The target is an HTH marR-type domain-containing protein from Actinomycetes.

Target sequence: MTERDDFWLEEDELAAFMSLMSVNVRLTNILDAQLRDDAKLSFFEYTVLSRLSEAENHEMRMRDLAITANGSLSRLSQVVTRLERQGWVVRRPCPNDGRTTMAHLTDSGWDKVVETAPGHAKQARRSVIDNLTRAQIHQMTQINERIIKAIEADERYGGRY

Starting nanobody, numbered sequentially like the target: QVQLQESGGGLVQPGGSLRLSCAASGRTNNIIAMSWFRQAPGKEREFVAVAFMGSDSTFYADSVQGRFTVSRDDAKNTVYLQMNSLKPEDTAVYYCAIGGLRGGVPSPDYWGQGTQVTVSS

Structure prediction before any mutation:
Amino acid sequence: MTERDDFWLEEDELAAFMSLMSVNVRLTNILDAQLRDDAKLSFFEYTVLSRLSEAENHEMRMRDLAITANGSLSRLSQVVTRLERQGWVVRRPCPNDGRTTMAHLTDSGWDKVVETAPGHAKQARRSVIDNLTRAQIHQMTQINERIIKAIEADERYGGRY
Amino acid sequence: QVQLQESGGGLVQPGGSLRLSCAASGRTNNIIAMSWFRQAPGKEREFVAVAFMGSDSTFYADSVQGRFTVSRDDAKNTVYLQMNSLKPEDTAVYYCAIGGLRGGVPSPDYWGQGTQVTVSS
């Protein structure tokens, strides 16, 4: 038994679904606003810089970066062009495959991430973590992992991201 | 690898002070934050304080705000925790933790072995 046979949500199920959707939108918007105000970065731009800072040698194939930043390669390319103008990222050919493009976080880009991260962490705590009990934090992790796993296992849509 | 060396724990009377140190060595090029956690007997480990490497930003747990001060010496890759006005409820093993970003926020990737702080008359 893997799915329910009906098509509507009960009152508490609907409340959970609607609140989750609202959190997804509102949280992304407030994090974007914080980054734009404090660092003149969009949420996606900070995500790109952050992923590069986490990567070995501060570099990543553009295709892999698009996946980990949850964006299309086209959107990523446009953002990287802007980050290159700021001196934070450079693109260069992969040493082992000249057809593959690498994105590399510069020293200036590292400095930008380091100066931005405290304010972003403070906003994440204010908006999410400090409003929850320890039990709720643990339950939220388990709930999110189950939902993400179901999304990724979807035969039609799970491989798109 | 990163290695952490903690020191400065001990026994102190209520109202007293202690200063903890944690020196990081090894590959520290991705470290953005140095932090302190503590674990009292029978309790889960809890956040105490954090200092960021690229700014003067610090954050504290509510229970220690105004009594504890975290600082760093970047040349020595060392974080300090000055603990003033100590109370019996501050009794715990104190852990240094350092790390870079995960998901755009600091992550405690490396942990020291801990130093005991006991506040008792």

All structures and binding outcomes here are computed predictions, and none has been measured.

## Variant 1

Q: What would you expect F to W at position 59 (CDR2) and G to W at 104 (CDR3) to do to binding?

A: Probably weaken it greatly, as no reliable complex is predicted. Originally, binder F59 rests against target P118 and K122, and the G104 backbone hydrogen-bonds to target Y46. Either tryptophan may be too bulky.

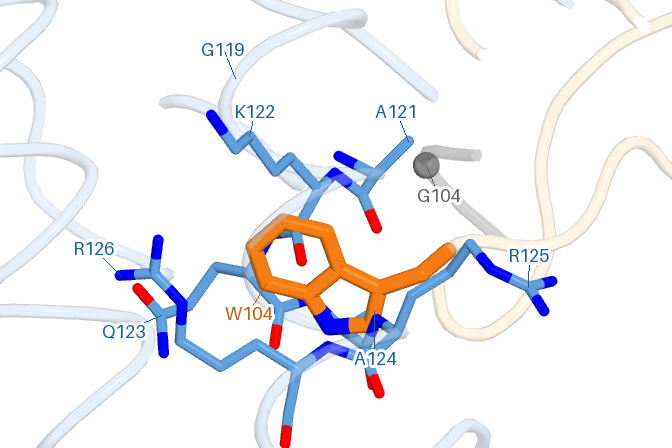
G to W at 104, overlaid on the earlier pose near target A121, K122 and R125, with the old side chain gray, the new orange and target residues blue. Here and below, any dashes link polar atoms that lie close in one sampled model; the discussion ignores those that don't recur across predictions.

## Variant 2

Q: With N to F at position 29, G to R at 54, S to E at 57 and R to Y at 102, would the binder hold on more firmly?

A: No, far less firmly, by prediction, and no dependable pose emerges. The mutations span all three CDRs, so the cause is unclear. Of the old residues, only S57 makes substantial contact, with target P118.

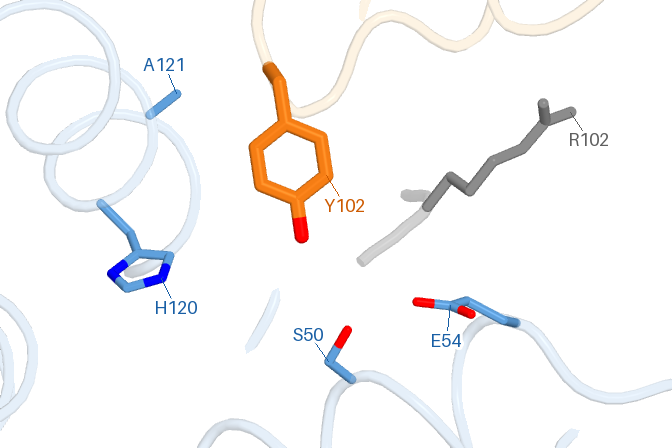
R to Y at 102, overlaid on the earlier pose near target S50, E54 and H120.

## Variant 3

Q: Does combining S to K at position 55, F to V at 59, L to G at 101 and R to D at 102 reduce binding?

A: Yes, predicted binding falls. Binder L101 lies against target S50, E54, V113 and A117, whereas glycine offers only backbone hydrogen bonds. V59 loses the phenylalanine's contacts, and D102 sits near the similarly charged target E54. Lost packing and repulsion may both contribute.

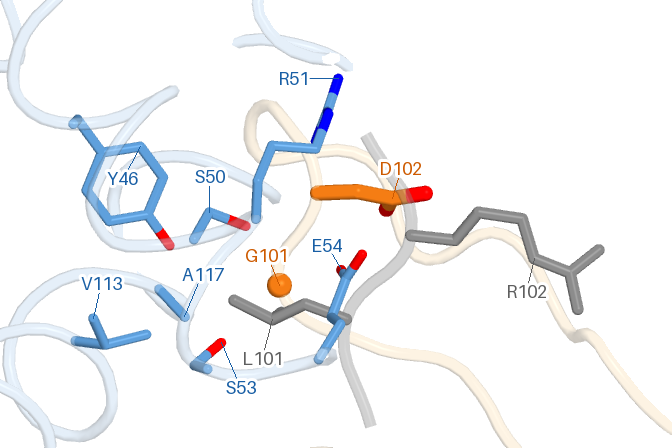
L to G at 101 and R to D at 102, with target Y46, S50 and E54.

## Variant 4

Q: So if I introduce I to F at position 31, I to L at 32, S to T at 55 and L to N at 101, does binding go down?

A: No, it is predicted to hold steady. Binder N101 trades packing for hydrogen bonds to target Y46, S50 and E54, while L32 adds target W110 to its V114 contact. These gains may offset the loss. The starting design remains the best so far.

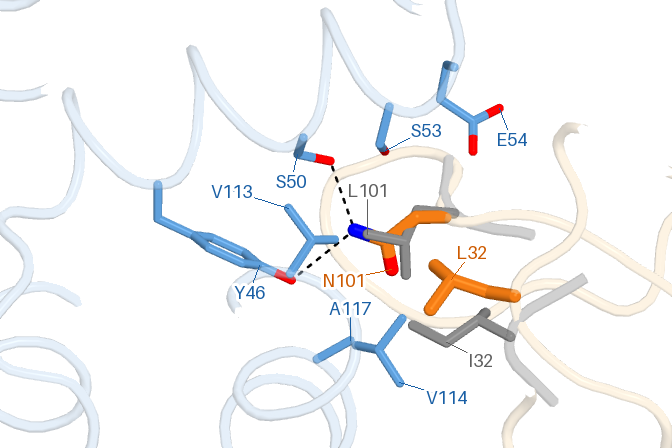
L to N at 101 and I to L at 32, with target Y46, S50, E54 and V114.

## Variant 5

Q: How would you expect G to P at position 103 and V to H at 105 to affect binding?

A: They probably weaken it sharply, and the model finds no convincing pose. In CDR3, the G103 backbone normally hydrogen-bonds to target E54, and V105 meets target A121. Proline lacks an amide hydrogen and histidine is larger and more polar, so either could disrupt the fit.

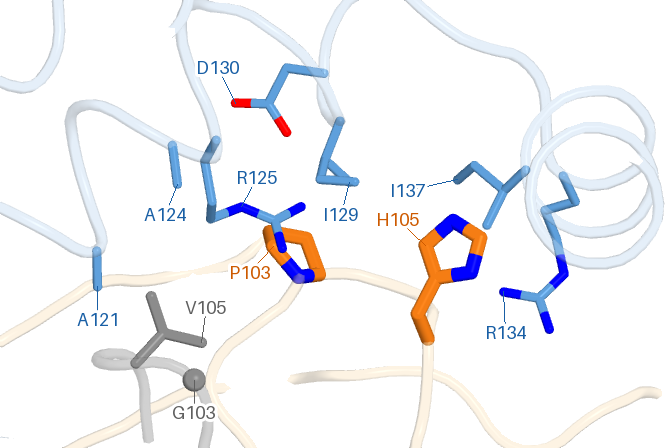
V to H at 105 and G to P at 103, overlaid on the earlier pose near target A121, A124 and R125.

## Variant 6

Q: Would S to G at position 55 and R to Y at 102 give a firmer hold?

A: No, the predicted hold is about the same. Binder Y102 only grazes target E54, as the arginine does, and G55 gives up a marginal contact with target P118. Neither side chain seems important in this pose.

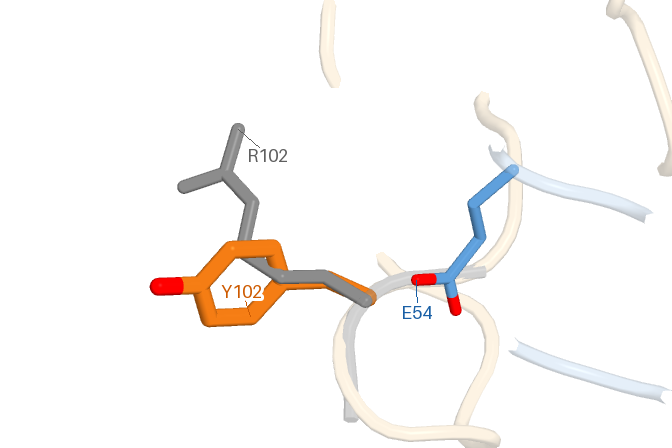
R to Y at 102, with target E54.

## Variant 7

Q: Does M to R at position 53 reduce binding?

A: No, computed binding holds. This CDR2 methionine brushes target V114, and arginine brushes W110 and V114 without finding an acidic partner. The mutation is not kept.

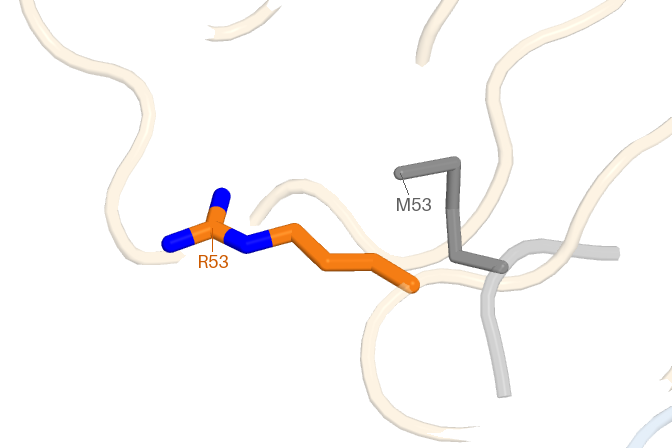
M to R at 53, with no target residue near enough to draw.

## Variant 8

Q: If I introduce I to V at position 32, A to V at 33, S to R at 57 and L to F at 101, does binding drop?

A: No, predicted binding rises, and this becomes the best design so far. The pose shifts. Where binder S57 meets target P118, R57 instead forms salt bridges with D111 and E115. In CDR1, V32 moves from target V114 to W110, while V33 makes no lasting contact. Binder F101 reaches both W110 and V114, and the M53 backbone hydrogen-bonds to W110. Charge pairing is a plausible benefit, but no mutation can be credited alone.

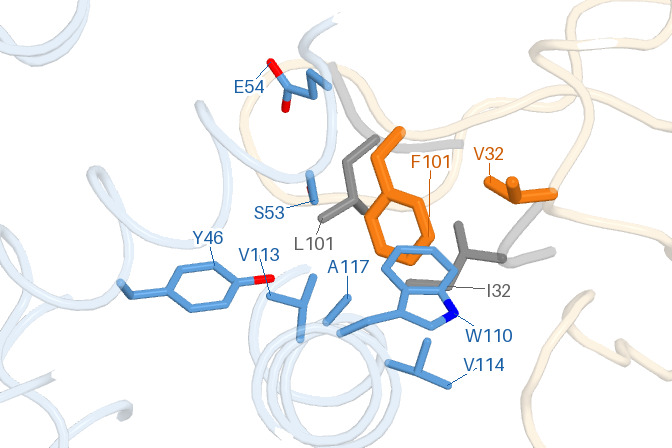
L to F at 101 and I to V at 32, with target W110, V113 and V114.

## Variant 9

Q: What should M to W at position 53 do to binding?

A: Probably nothing, so methionine stays. Both residues hydrogen-bond to target W110 through the backbone, which may explain why the side chain matters little.

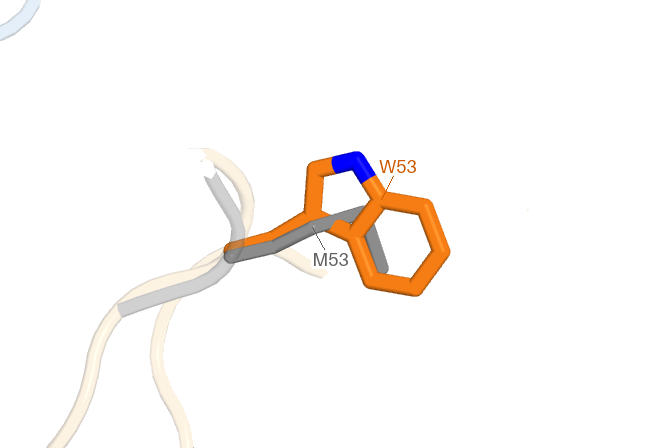
M to W at 53, with no target residue within drawing range.

## Variant 10

Q: Would the binder grip more firmly with V to I at position 105?

A: Yes, according to the prediction, making this the best design so far. Both residues nestle against target H120 and A121. Isoleucine's extra carbon may fill that space better while staying nonpolar.

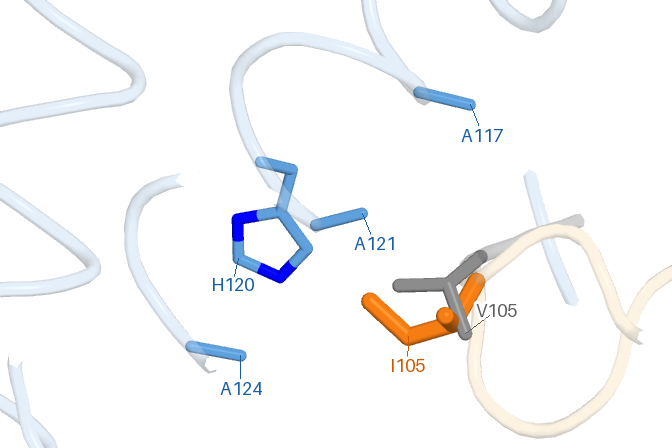
V to I at 105, with target A117, H120, A121 and A124.

## Variant 11

Q: Do S to P at position 55, R to L at 57, F to L at 59 and F to Y at 101 reduce binding?

A: Yes, predicted binding falls steeply, with no trustworthy pose. Leucine cannot make the salt bridges of binder R57, and proline may distort CDR2 where S55 meets target V114. The individual effects cannot be separated.

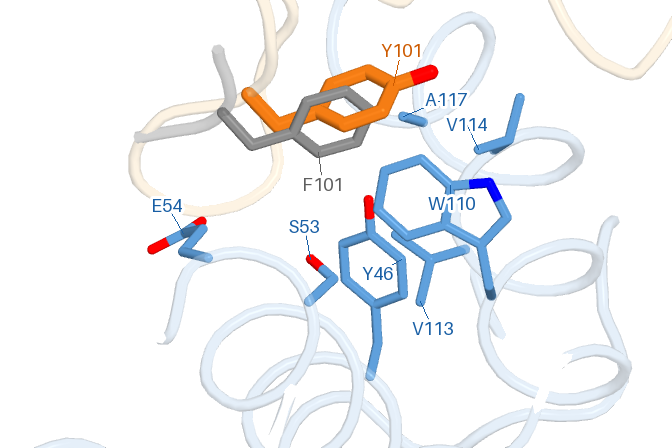
F to Y at 101, with target E54, W110, V113 and A117.

## Variant 12

Q: So with R to H at position 57 and G to D at 103, does binding go down?

A: No, it holds steady in the model, and neither mutation is kept. Binder H57 replaces the salt bridges with a hydrogen bond to target D111. Binder D103 gains a salt bridge to target R51 but lies near the negative E54. These changes may cancel out.

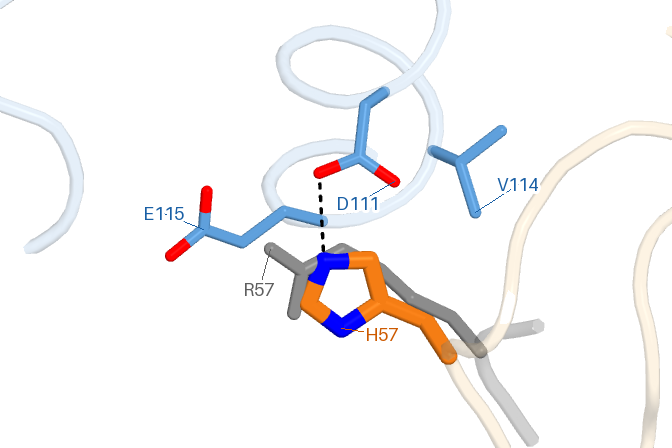
R to H at 57, with target D111, V114 and E115.

## Variant 13

Q: What would you expect from R to Y at position 57 and G to Y at 103?

A: Probably no change in binding, so the best design so far stands. Binder Y57 lies along target V114, E115 and P118, while Y103 leans on R51 and keeps the backbone bond to E54. Added packing may make up for the missing salt bridges.

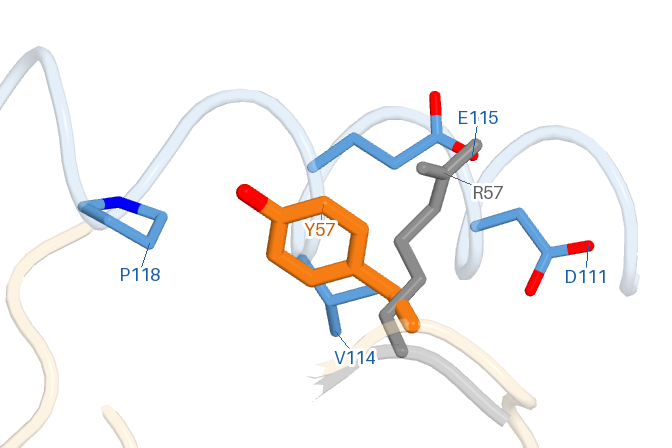
R to Y at 57, with target D111, V114, E115 and P118.

## Variant 14

Q: Would F to L at position 101 and P to T at 108 tighten the binder's hold?

A: Yes, the predicted hold is firmer, and both carry into the new best design so far. The contacts do not explain why. Binder F101 touches target E54, W110, V113 and A117, but the restored leucine keeps only W110. Neither residue at 108, also in CDR3, makes steady contact.

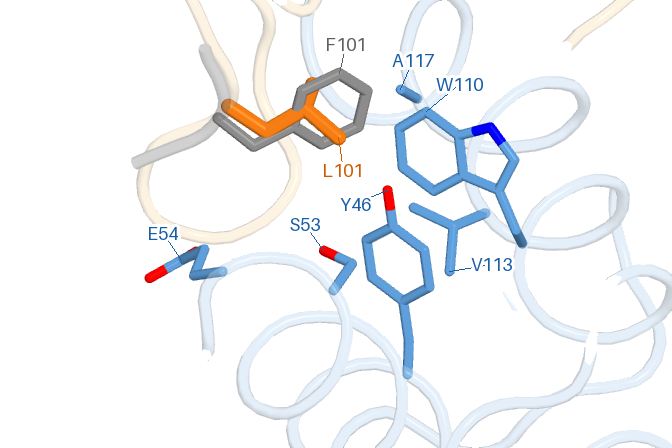
F to L at 101, with target E54, W110, V113 and A117.

## Variant 15

Q: Does G to L at position 104 reduce binding?

A: Yes, it is predicted to. Leucine presses against target Y46, S50, V113, T116 and A117, but glycine's backbone bond to Y46 disappears. The loop may need glycine's small size or flexibility here.

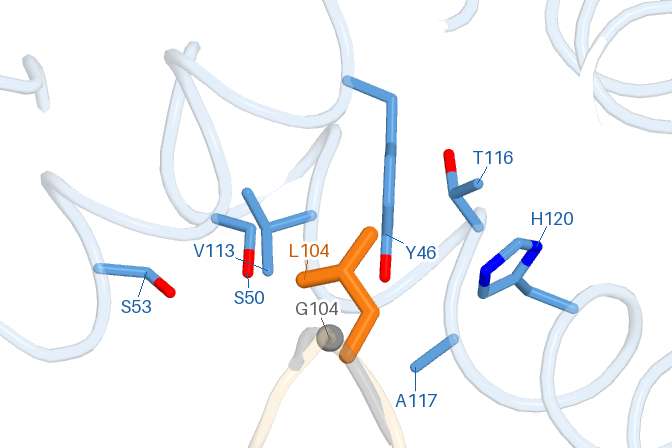
G to L at 104, with target Y46, S50, V113, T116 and A117.

## Variant 16

Q: And if I introduce G to H at position 104, does binding go down?

A: Yes, predicted binding drops greatly. Histidine keeps the backbone bond to target Y46 and adds hydrogen bonds to T47, S50 and E54. Losing that Y46 bond therefore cannot explain both results at 104, and crowding or backbone strain seems likelier.

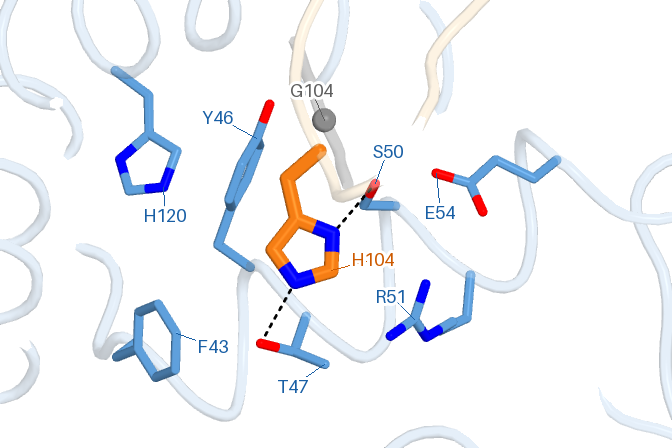
G to H at 104, with target Y46, T47, S50 and E54.

## Variant 17

Q: What would you expect R to E at position 57 to do?

A: Probably weaken binding a great deal. The salt bridges to target D111 and E115 vanish, the pose shifts, and binder E57 ends up against P118. Binder M53 also loses its bond to target W110. Since histidine and tyrosine are tolerated in paired mutations, repulsion between acids likely adds to the damage.

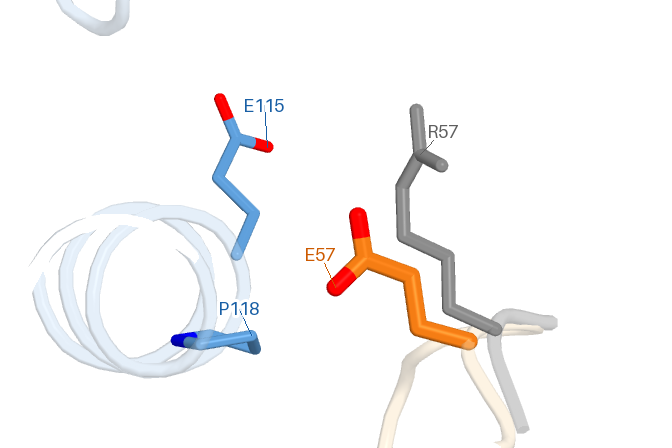
R to E at 57, with the old binder overlaid on the new pose near target E115 and P118.

## Variant 18

Q: With F to L at position 52, R to W at 57, F to Y at 59 and G to S at 103, would the binder hold more firmly?

A: No, its predicted hold is much weaker. Binder W57 touches only target P118, and Y59 loses the phenylalanine's contacts with V114 and P118. Binder S103 gains a hydrogen bond to target R51, apparently too little to offset the losses in CDR2.

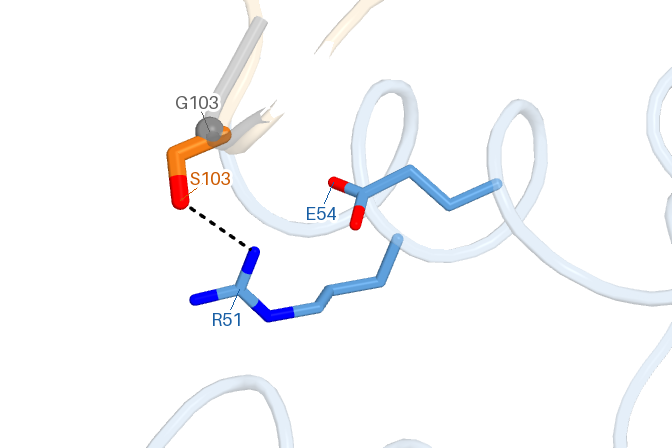
G to S at 103, with target R51 and E54.

## The best design

Variant 14 is the best overall, with a confidently modelled interface and far better predicted binding than the start. It carries I to V at position 32, A to V at 33, S to R at 57, V to I at 105 and P to T at 108.

Final sequence: QVQLQESGGGLVQPGGSLRLSCAASGRTNNIVVMSWFRQAPGKEREFVAVAFMGSDRTFYADSVQGRFTVSRDDAKNTVYLQMNSLKPEDTAVYYCAIGGLRGGIPSTDYWGQGTQVTVSS

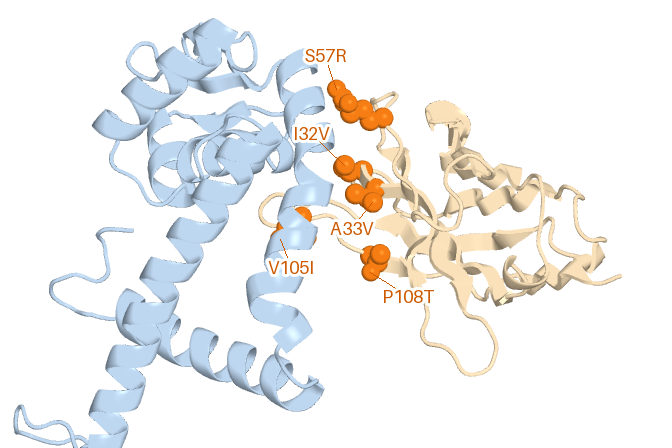
The final complex, with the target pale blue, the binder pale orange and side chains that differ from the start as orange spheres.

## What this target wants

The predictions favor nonpolar side chains along the target's helical surface: binder V32 and L101 on W110, F52 and F59 around V114 and P118, P106 on A117, and I105 on H120 and A121. At binder position 57 they favor arginine facing target D111 and E115, though histidine or tyrosine can serve alongside a change at 103.

Binder positions 53, 103 and 104 hydrogen-bond through their backbones to target W110, E54 and Y46, respectively. The first two tolerate several side chains, but 104 does best as glycine. The predictions argue against an acid at 57 and bulk at 104. They also caution against replacing F59 or placing proline at 55 or 103, although those changes appear only in combinations.